Designing a minibinder against nucleoid-associated protein HI_0442

A phenylalanine ends the chain of the target, nucleoid-associated protein HI_0442, capping a tail rich in proline and other nonpolar residues. The site includes this tail, a glycine-rich loop at the opposite end of the chain, and methionine-rich helices.

Target sequence: MFGKGGLGGLMKQAQQMQEKMQKMQEEIAQLEVTGESGAGLVKITINGAHNCRRIDIDPSLMEDDKEMLEDLIAAAFNDAVRRAEELQKEKMASVTAGMPLPPGMKFPF

Starting binder: SPPMTRRELRELARKGIEFLEELREKFEELMEALEDLIEDADDEDERAEYKAESIAAQLLYQYIRFSSQVKIASLRRQAARAA

The two are predicted to dock like this:
């Protein structure tokens, strides 16, 4: 631990953290997020590995402007990617539980 | 439980920043101590052990810093919504 007065154990702690992070990454790869555009007219669902699982397009878009549809699909995908990245960041940051800190320090959260 | 007020969220974010400043200082002290131990090591096995501890300390510090920064950003977003 930080500032404990003796050395040793930091490698074990780092290894435990890396194992937790790897496990979390595997879980994130399976989680799904849905991006949207056009107030929900296009929805794209991807997982944490960015594999597309489903595209939902409101039928009203199929009879109209092709370029608008293409733009909405791109926007929905980019929204899905943004959401997946935020999910990954938040999940990876949650691995702090039980992490050792230098003596006299506590997480304020 | 009751939601935190904007003031409480801002105060918690400030405490998180103070925590990061203190953590950085203690990490720097540890790194200096490890540098001294590496320099003074009696043999290659002992030196390699201290070098490994230095790498581990860096990984732990970076992760704790990352996690804390994400939480602080979340608290600031929550405070903005509480307005």
């Amino acid at each position: 631990m930080f500032g404990k007065g003796g050395l040793g154990g930091l490698m074990k702690q780092a290894q435990q953290m890396q194992e937790k992070m790897q496990k979390m990454q595997e879980e994130i790869a399976q989680l799904e997020v849905t991006g949207e555009s056009g107030a929900g007219l296009v929805k794209i669902t991807i997982n944490g590995a960015h594999n597309c699982r489903r595209i939902d397009i409101d039928p009203s878009l199929m009879e109209d402007d092709k370029e608008m549809l293409e733009d909405l699909i791109a926007a929905a995908f980019n929204d899905a990617v943004r959401r997946a990245e935020e999910l990954q960041k938040e999940k990876m940051a949650s691995v702090t539980a039980g992490m050792p800190l230098p003596p006299g320090m506590k997480f304020p959260f | 439980s009751p939601p935190m007020t904007r003031r409480e969220l801002r105060e918690l974010a400030r405490k998180g920043i103070e925590f990061l400043e203190e953590l950085r200082e203690k990490f720097e002290e540890l790194m200096e101590a490890l540098e001294d131990l590496i320099e003074d090591a009696d043999d290659e096995d002992e030196r390699a052990e201290y070098k490994a501890e230095s790498i581990a300390a860096q990984l732990l510090y970076q992760y704790i810093r990352f996690s804390s920064q994400v939480k602080i950003a979340s608290l600031r977003r929550q405070a903005a919504r509480a307005a």

The binder has 83 residues and meets the target with two helices. All structures and binding changes here come from a computer's prediction of each variant's interface, not from measurement. Each mutant is made from, and compared with, the reference, meaning the best design so far.

1. What does Leu30Trp do in the binder's first helix? It is computed to be strongly unfavorable. Leu30 rests against the target's Phe2, whereas the mutant cannot be placed reliably on the target. Tryptophan is also hydrophobic, but its double ring may be too bulky for this spot.

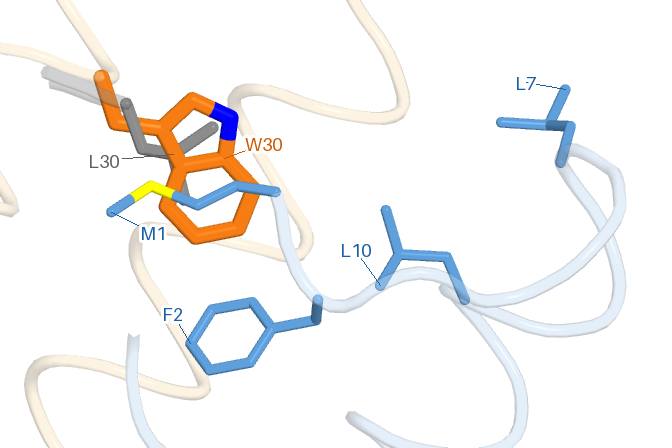
Leu30Trp beside the target's Met1, Phe2, Leu7 and Leu10, with the old side chain gray, the new one orange and target residues blue. Only one of the repeated predictions is pictured each time, with dashes for its possible hydrogen bonds; a bond that most other predictions lack is treated as absent in the text.

2. How does Ala52Ser/Ala56Leu/Ala57Ile/Ile64Glu fare in the second helix? It is a much poorer predicted binder, with no dependable pose. The alanines lie near the target's Leu10 and Met11, with Ala56 in closest contact, and Ile64 meets the target's Leu101 and Phe107. Crowding at 56 or 57, or a charge among nonpolar groups at 64, could each be responsible.

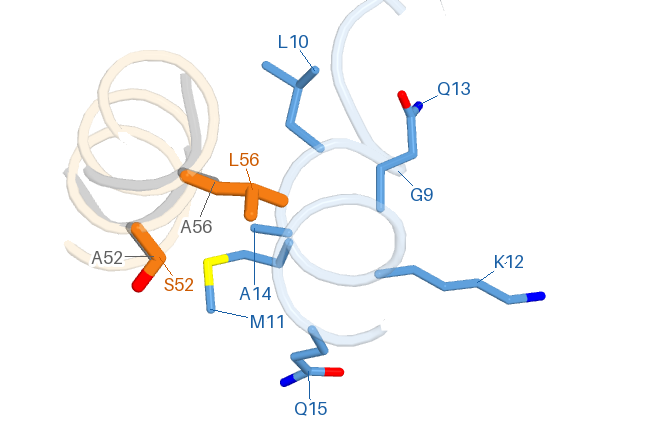
Ala56Leu and Ala52Ser, laid onto the reference pose, near the target's Leu10, Met11 and Ala14.

3. What follows from Lys26Tyr/Lys71Met? The pair is computed to be favorable and becomes the reference. Lys26 touches the target's Pro102 and Met105, while Tyr26 lies against Pro102 and Pro103, a common pairing of aromatic and proline rings. Met71 keeps the lysine's contact with the target's Phe109 and adds Lys89 and Met92. Elsewhere, the binder's Arg77 gains a salt bridge to the target's Glu85, and its Ser67 loses a hydrogen bond to the backbone of the target's Ala93. Removing charges from nonpolar surroundings plausibly helps, though neither mutation is tested alone.

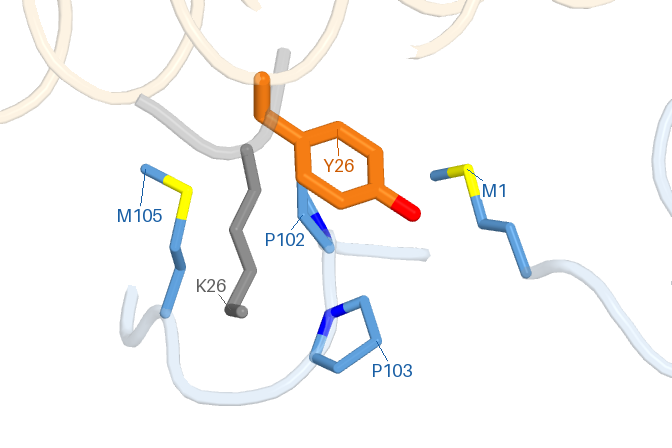
Lys26Tyr with the target's Met1, Pro102, Pro103 and Met105.

4. Where does Lys15Glu/Phe19Tyr/Phe27Tyr/Leu75Phe lead? Predicted binding is far poorer, and the model finds no convincing complex. In the reference, Phe19 nestles along the target's tail, Phe27 meets its Met1 and Pro102, Leu75 meets its Phe109, and Lys15 only grazes its Pro108. The new hydroxyls may be buried without partners, but the charge reversal and the larger residue at 75 cannot be excluded.

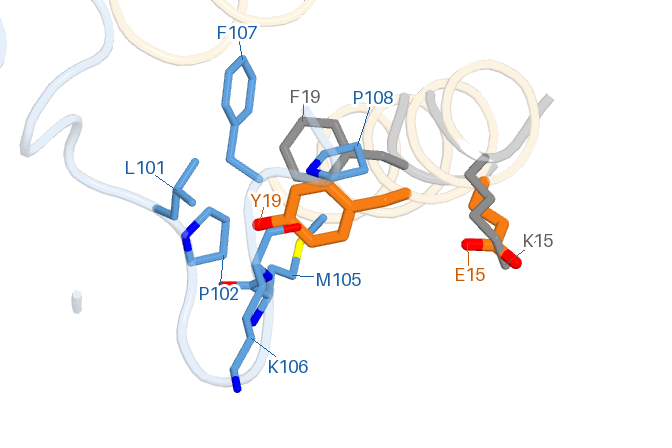
Phe19Tyr and Lys15Glu, laid onto the reference pose, beside the target's Leu101, Met105, Phe107 and Pro108.

5. Does Ser68Ala matter in the second helix? It is computed to be about neutral, and the reference stays. Serine and alanine both just brush the target's Phe107 and Phe109, although the binder's Ser67 and Met71 now touch Phe107. The hydroxyl appears to contribute little.

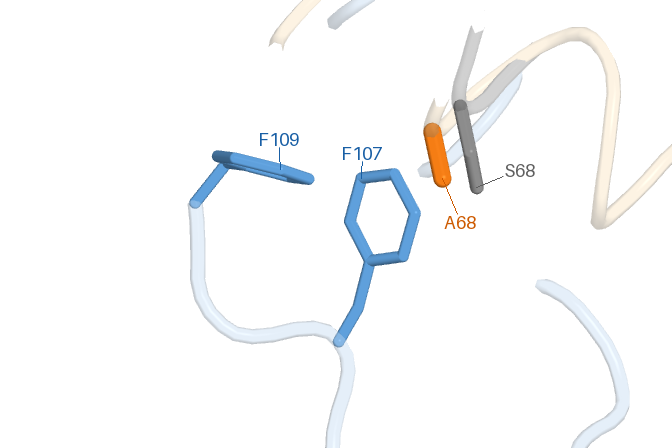
Ser68Ala near the target's Phe107 and Phe109.

6. What is the effect of Ala56Val/Tyr63Leu/Ser67Tyr/Ile72Glu? The set is computed to be highly unfavorable, leaving no trustworthy pose. It alters contacts all along the second helix: Ala56 with the target's Leu10 and Met11, Tyr63 with its Met17 and Gln18, Ser67 with its Met92, and Ile72 with its Phe109. A carboxylate beside that phenylalanine is one suspect, but the changes in size are others.

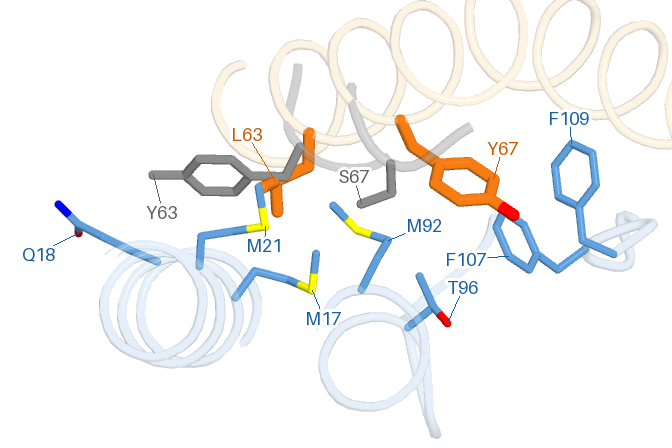
Ser67Tyr and Tyr63Leu, laid onto the reference pose, among the target's Met17, Gln18, Met21 and Met92.

7. How does the second helix respond to Leu60Tyr? This mutant is a far poorer predicted binder. Leu60 fits against the target's Leu10, Gln13 and Ala14, but with tyrosine the binding mode becomes uncertain. A long, rigid ring with a polar tip probably cannot settle into the space that leucine fills.

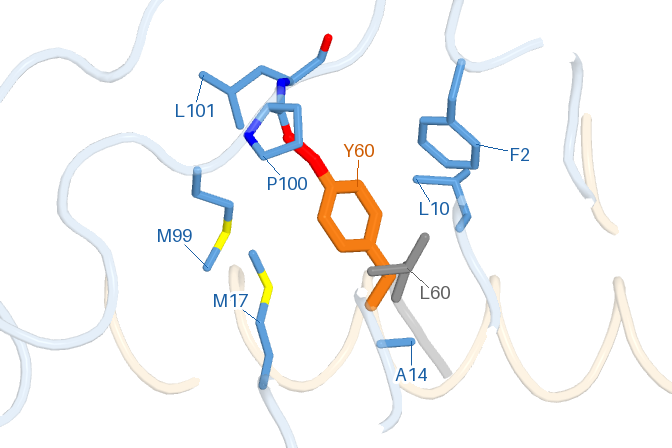
Leu60Tyr amid the target's Phe2, Leu10, Ala14, Met17 and Met99.

8. What comes of Leu59Ile/Val70Thr? The combination is computed to be very unfavorable, with no reliable placement. Leu59 only skims the target's Ala14, and Val70 touches its Met92. Isoleucine branches closer to the backbone than leucine, and threonine adds polarity, but these modest contacts do not explain so large a loss.

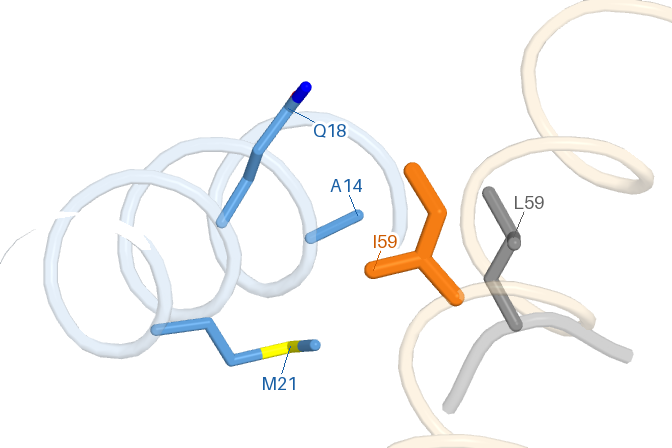
Leu59Ile near the target's Ala14, Gln18 and Met21.

9. And Tyr26Lys/Ser67Val, with one mutation in each helix? It makes a much poorer predicted binder whose pose is unresolved. Restoring lysine removes the ring that lies on the target's Pro102 and Pro103, while valine puts a branched group where serine meets the target's Met92. The starting design docks with Lys26, so the reversion may not be the whole story.

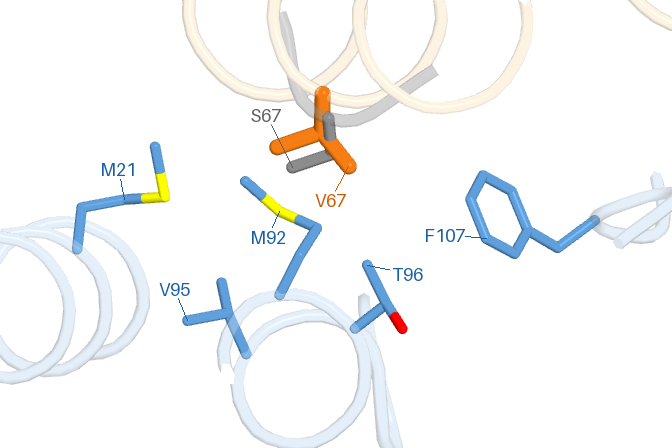
Ser67Val, laid onto the reference pose, near the target's Met21, Met92, Val95 and Thr96.

10. What difference does Ala52Gln make? Predicted binding is essentially unchanged, so the mutation is not kept. Alanine hardly reaches the target's Met11, whereas the longer glutamine leans on it. This seems to be an edge position where extra contact earns little.

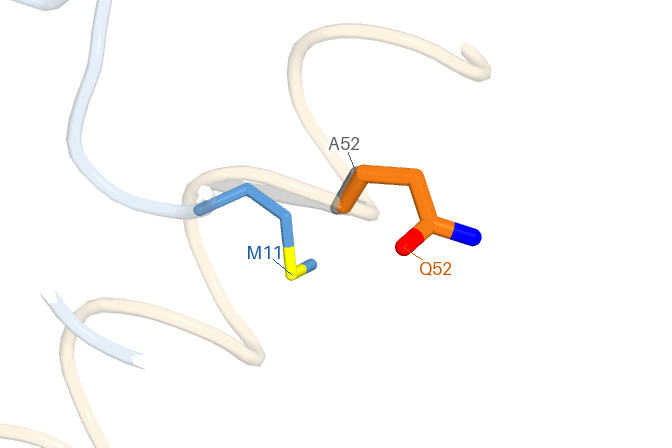
Ala52Gln beside the target's Met11.

11. What happens with Glu53Asp? It is computed to be unfavorable. Glu53 lies against the target's Leu10, while Asp53 touches its Leu7 instead, and the binder's Tyr26 picks up the target's Met1. The charge is the same, so the shorter side chain's loss of Leu10 in this setting is a plausible cause.

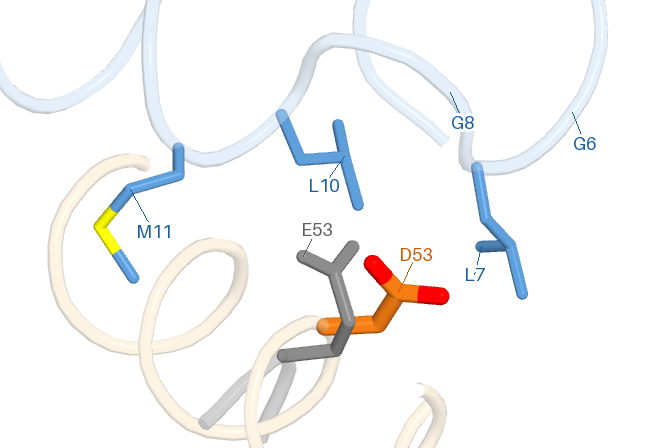
Glu53Asp near the target's Leu7, Gly8, Leu10 and Met11.

12. How does Tyr26Trp/Ala52Ser/Glu53Ile/Ser74Lys compare? It is a far poorer predicted binder and lacks a credible pose. Tryptophan enlarges the ring on the target's Pro102 and Pro103, isoleucine replaces the carboxylate beside its Leu10, and lysine brings a like charge near its Lys89, which Ser74 only brushes. Ser52 changes a marginal contact with the target's Met11. No single cause can be picked out.

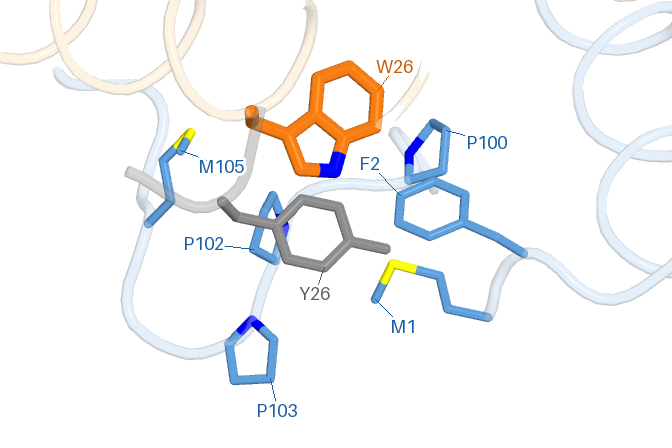
Tyr26Trp with the target's Met1, Pro102, Pro103 and Met105.

13. What does Phe19Lys do in the first helix? The mutation is computed to be severely unfavorable. Phe19 is cradled by the target's Leu101, Met105, Lys106, Phe107 and Pro108, and with lysine no clear complex emerges. A flexible, charged side chain is probably a poor substitute for a ring in this largely nonpolar pocket.

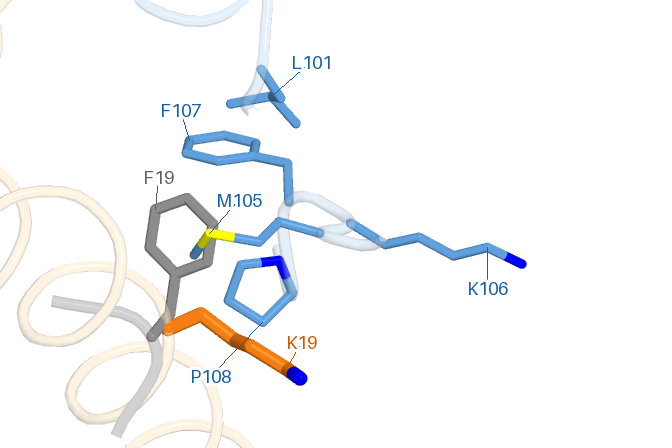
Phe19Lys, laid onto the reference pose, beside the target's Leu101, Met105, Lys106, Phe107 and Pro108.

14. What about Tyr26Ile? The result is a much poorer predicted binder, without a well-defined pose. Isoleucine is nonpolar but shorter, and it lacks the flat face that tyrosine offers the target's Pro102 and Pro103. Reach and shape seem to count for more here than hydrophobicity alone.

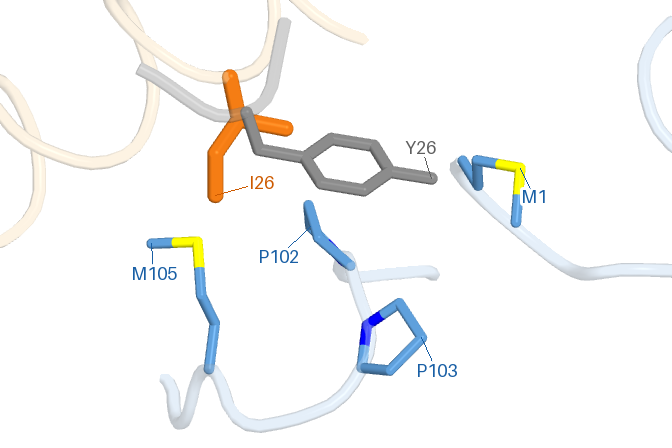
Tyr26Ile next to the target's Pro102, Pro103 and Met105.

15. How does Ser67Leu turn out? It is computed to be favorable, and this mutant takes over as the reference. Serine touches just the target's Met92, whereas leucine also reaches its Met21 and Met24. The binder's Leu37 gains the target's Leu7 as well. Leucine likely fills a hollow among the methionines. Valine and tyrosine may suit that shape less well, though both come with other mutations in their mutants.

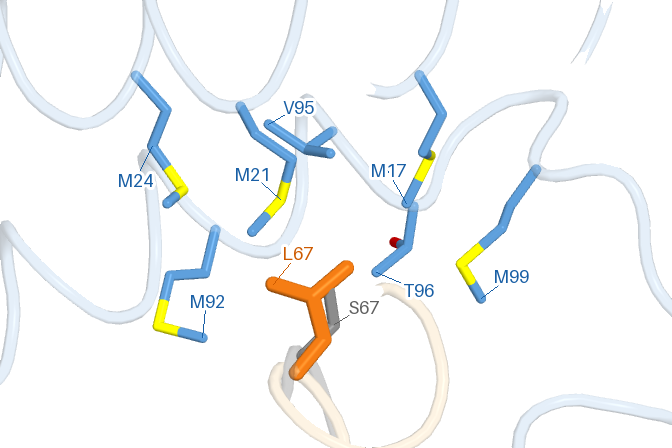
Ser67Leu among the target's Met21, Met24 and Met92.

16. What results from Ala33Glu/Glu53Asp/Ala56Gly/Val70Thr? This is a better predicted binder, and all four mutations are kept. Glu53 in the current reference hydrogen-bonds to the backbone of the target's Leu10, and Asp53 bonds to those of both Gly9 and Leu10. Gly56 only grazes the target's Leu10 and Met11, which alanine touches firmly, while the binder's Ile55 gains the target's Met11, and its Leu59 and Tyr63 gain Ala14. Glu33 gives up alanine's contact with the target's Phe2, and Thr70 stays on its Met92. Glycine may let the helices draw closer, bringing aspartate within reach, but no mutation is isolated here. Both Glu53Asp and Val70Thr also appear in poorer mutants, so their context evidently matters.

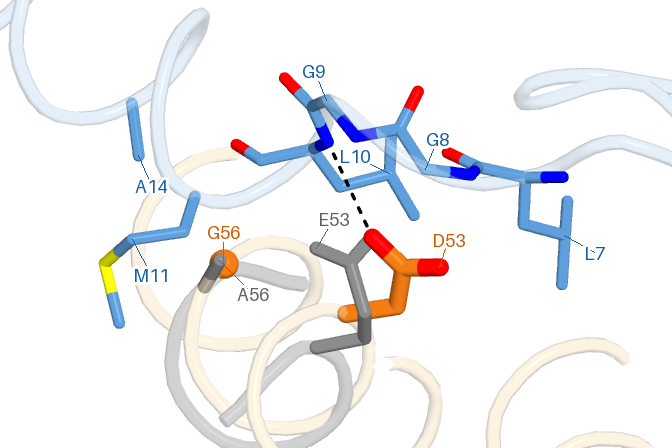
Glu53Asp and Ala56Gly beside the target's Gly9, Leu10, Met11 and Ala14.

The best design overall is mutant 16, a far better predicted binder than the start, with a confidently modelled interface. It carries Lys26Tyr/Ala33Glu/Glu53Asp/Ala56Gly/Ser67Leu/Val70Thr/Lys71Met.

Final binder: SPPMTRRELRELARKGIEFLEELREYFEELMEELEDLIEDADDEDERAEYKADSIGAQLLYQYIRFLSQTMIASLRRQAARAA

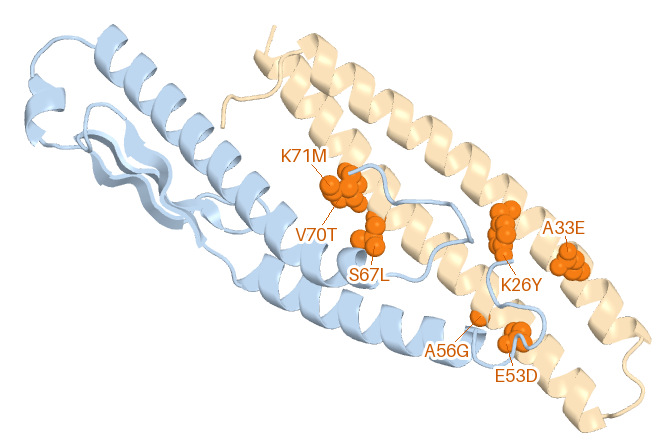
The whole final complex, with the target pale blue, the binder pale orange and side chains that differ from the start shown as orange spheres.

What does this target want from a binder? The predictions favor a mostly nonpolar face with closely matched shapes. Against the target's tail, they favor the binder's Phe19 in the pocket running from Leu101 to Pro108, and its Tyr26 on Pro102 and Pro103. The binder's Met71, Ile72 and Leu75 cover the target's Phe109, and its Ile64 meets Met99 and Leu101. Against the target's helices, leucine is favored at binder position 60, near Ala14, and at 67, among Met21, Met24 and Met92.

Polar contacts lie toward the ends of this face, where the binder's Asp53 meets the backbone of the target's Gly9 and Leu10, and its Arg77 and Arg81 pair with the target's Glu85. Aspartate at 53 is favored only in the combination that includes Gly56, while binder positions 52 and 68 tolerate glutamine and alanine, respectively. The predictions argue against tryptophan at 30, tyrosine at 60, lysine at 19 and isoleucine at 26. Less certainly, since the evidence comes from combined mutations, they also discourage acidic residues at 64 and 72 and anything larger than alanine at 56.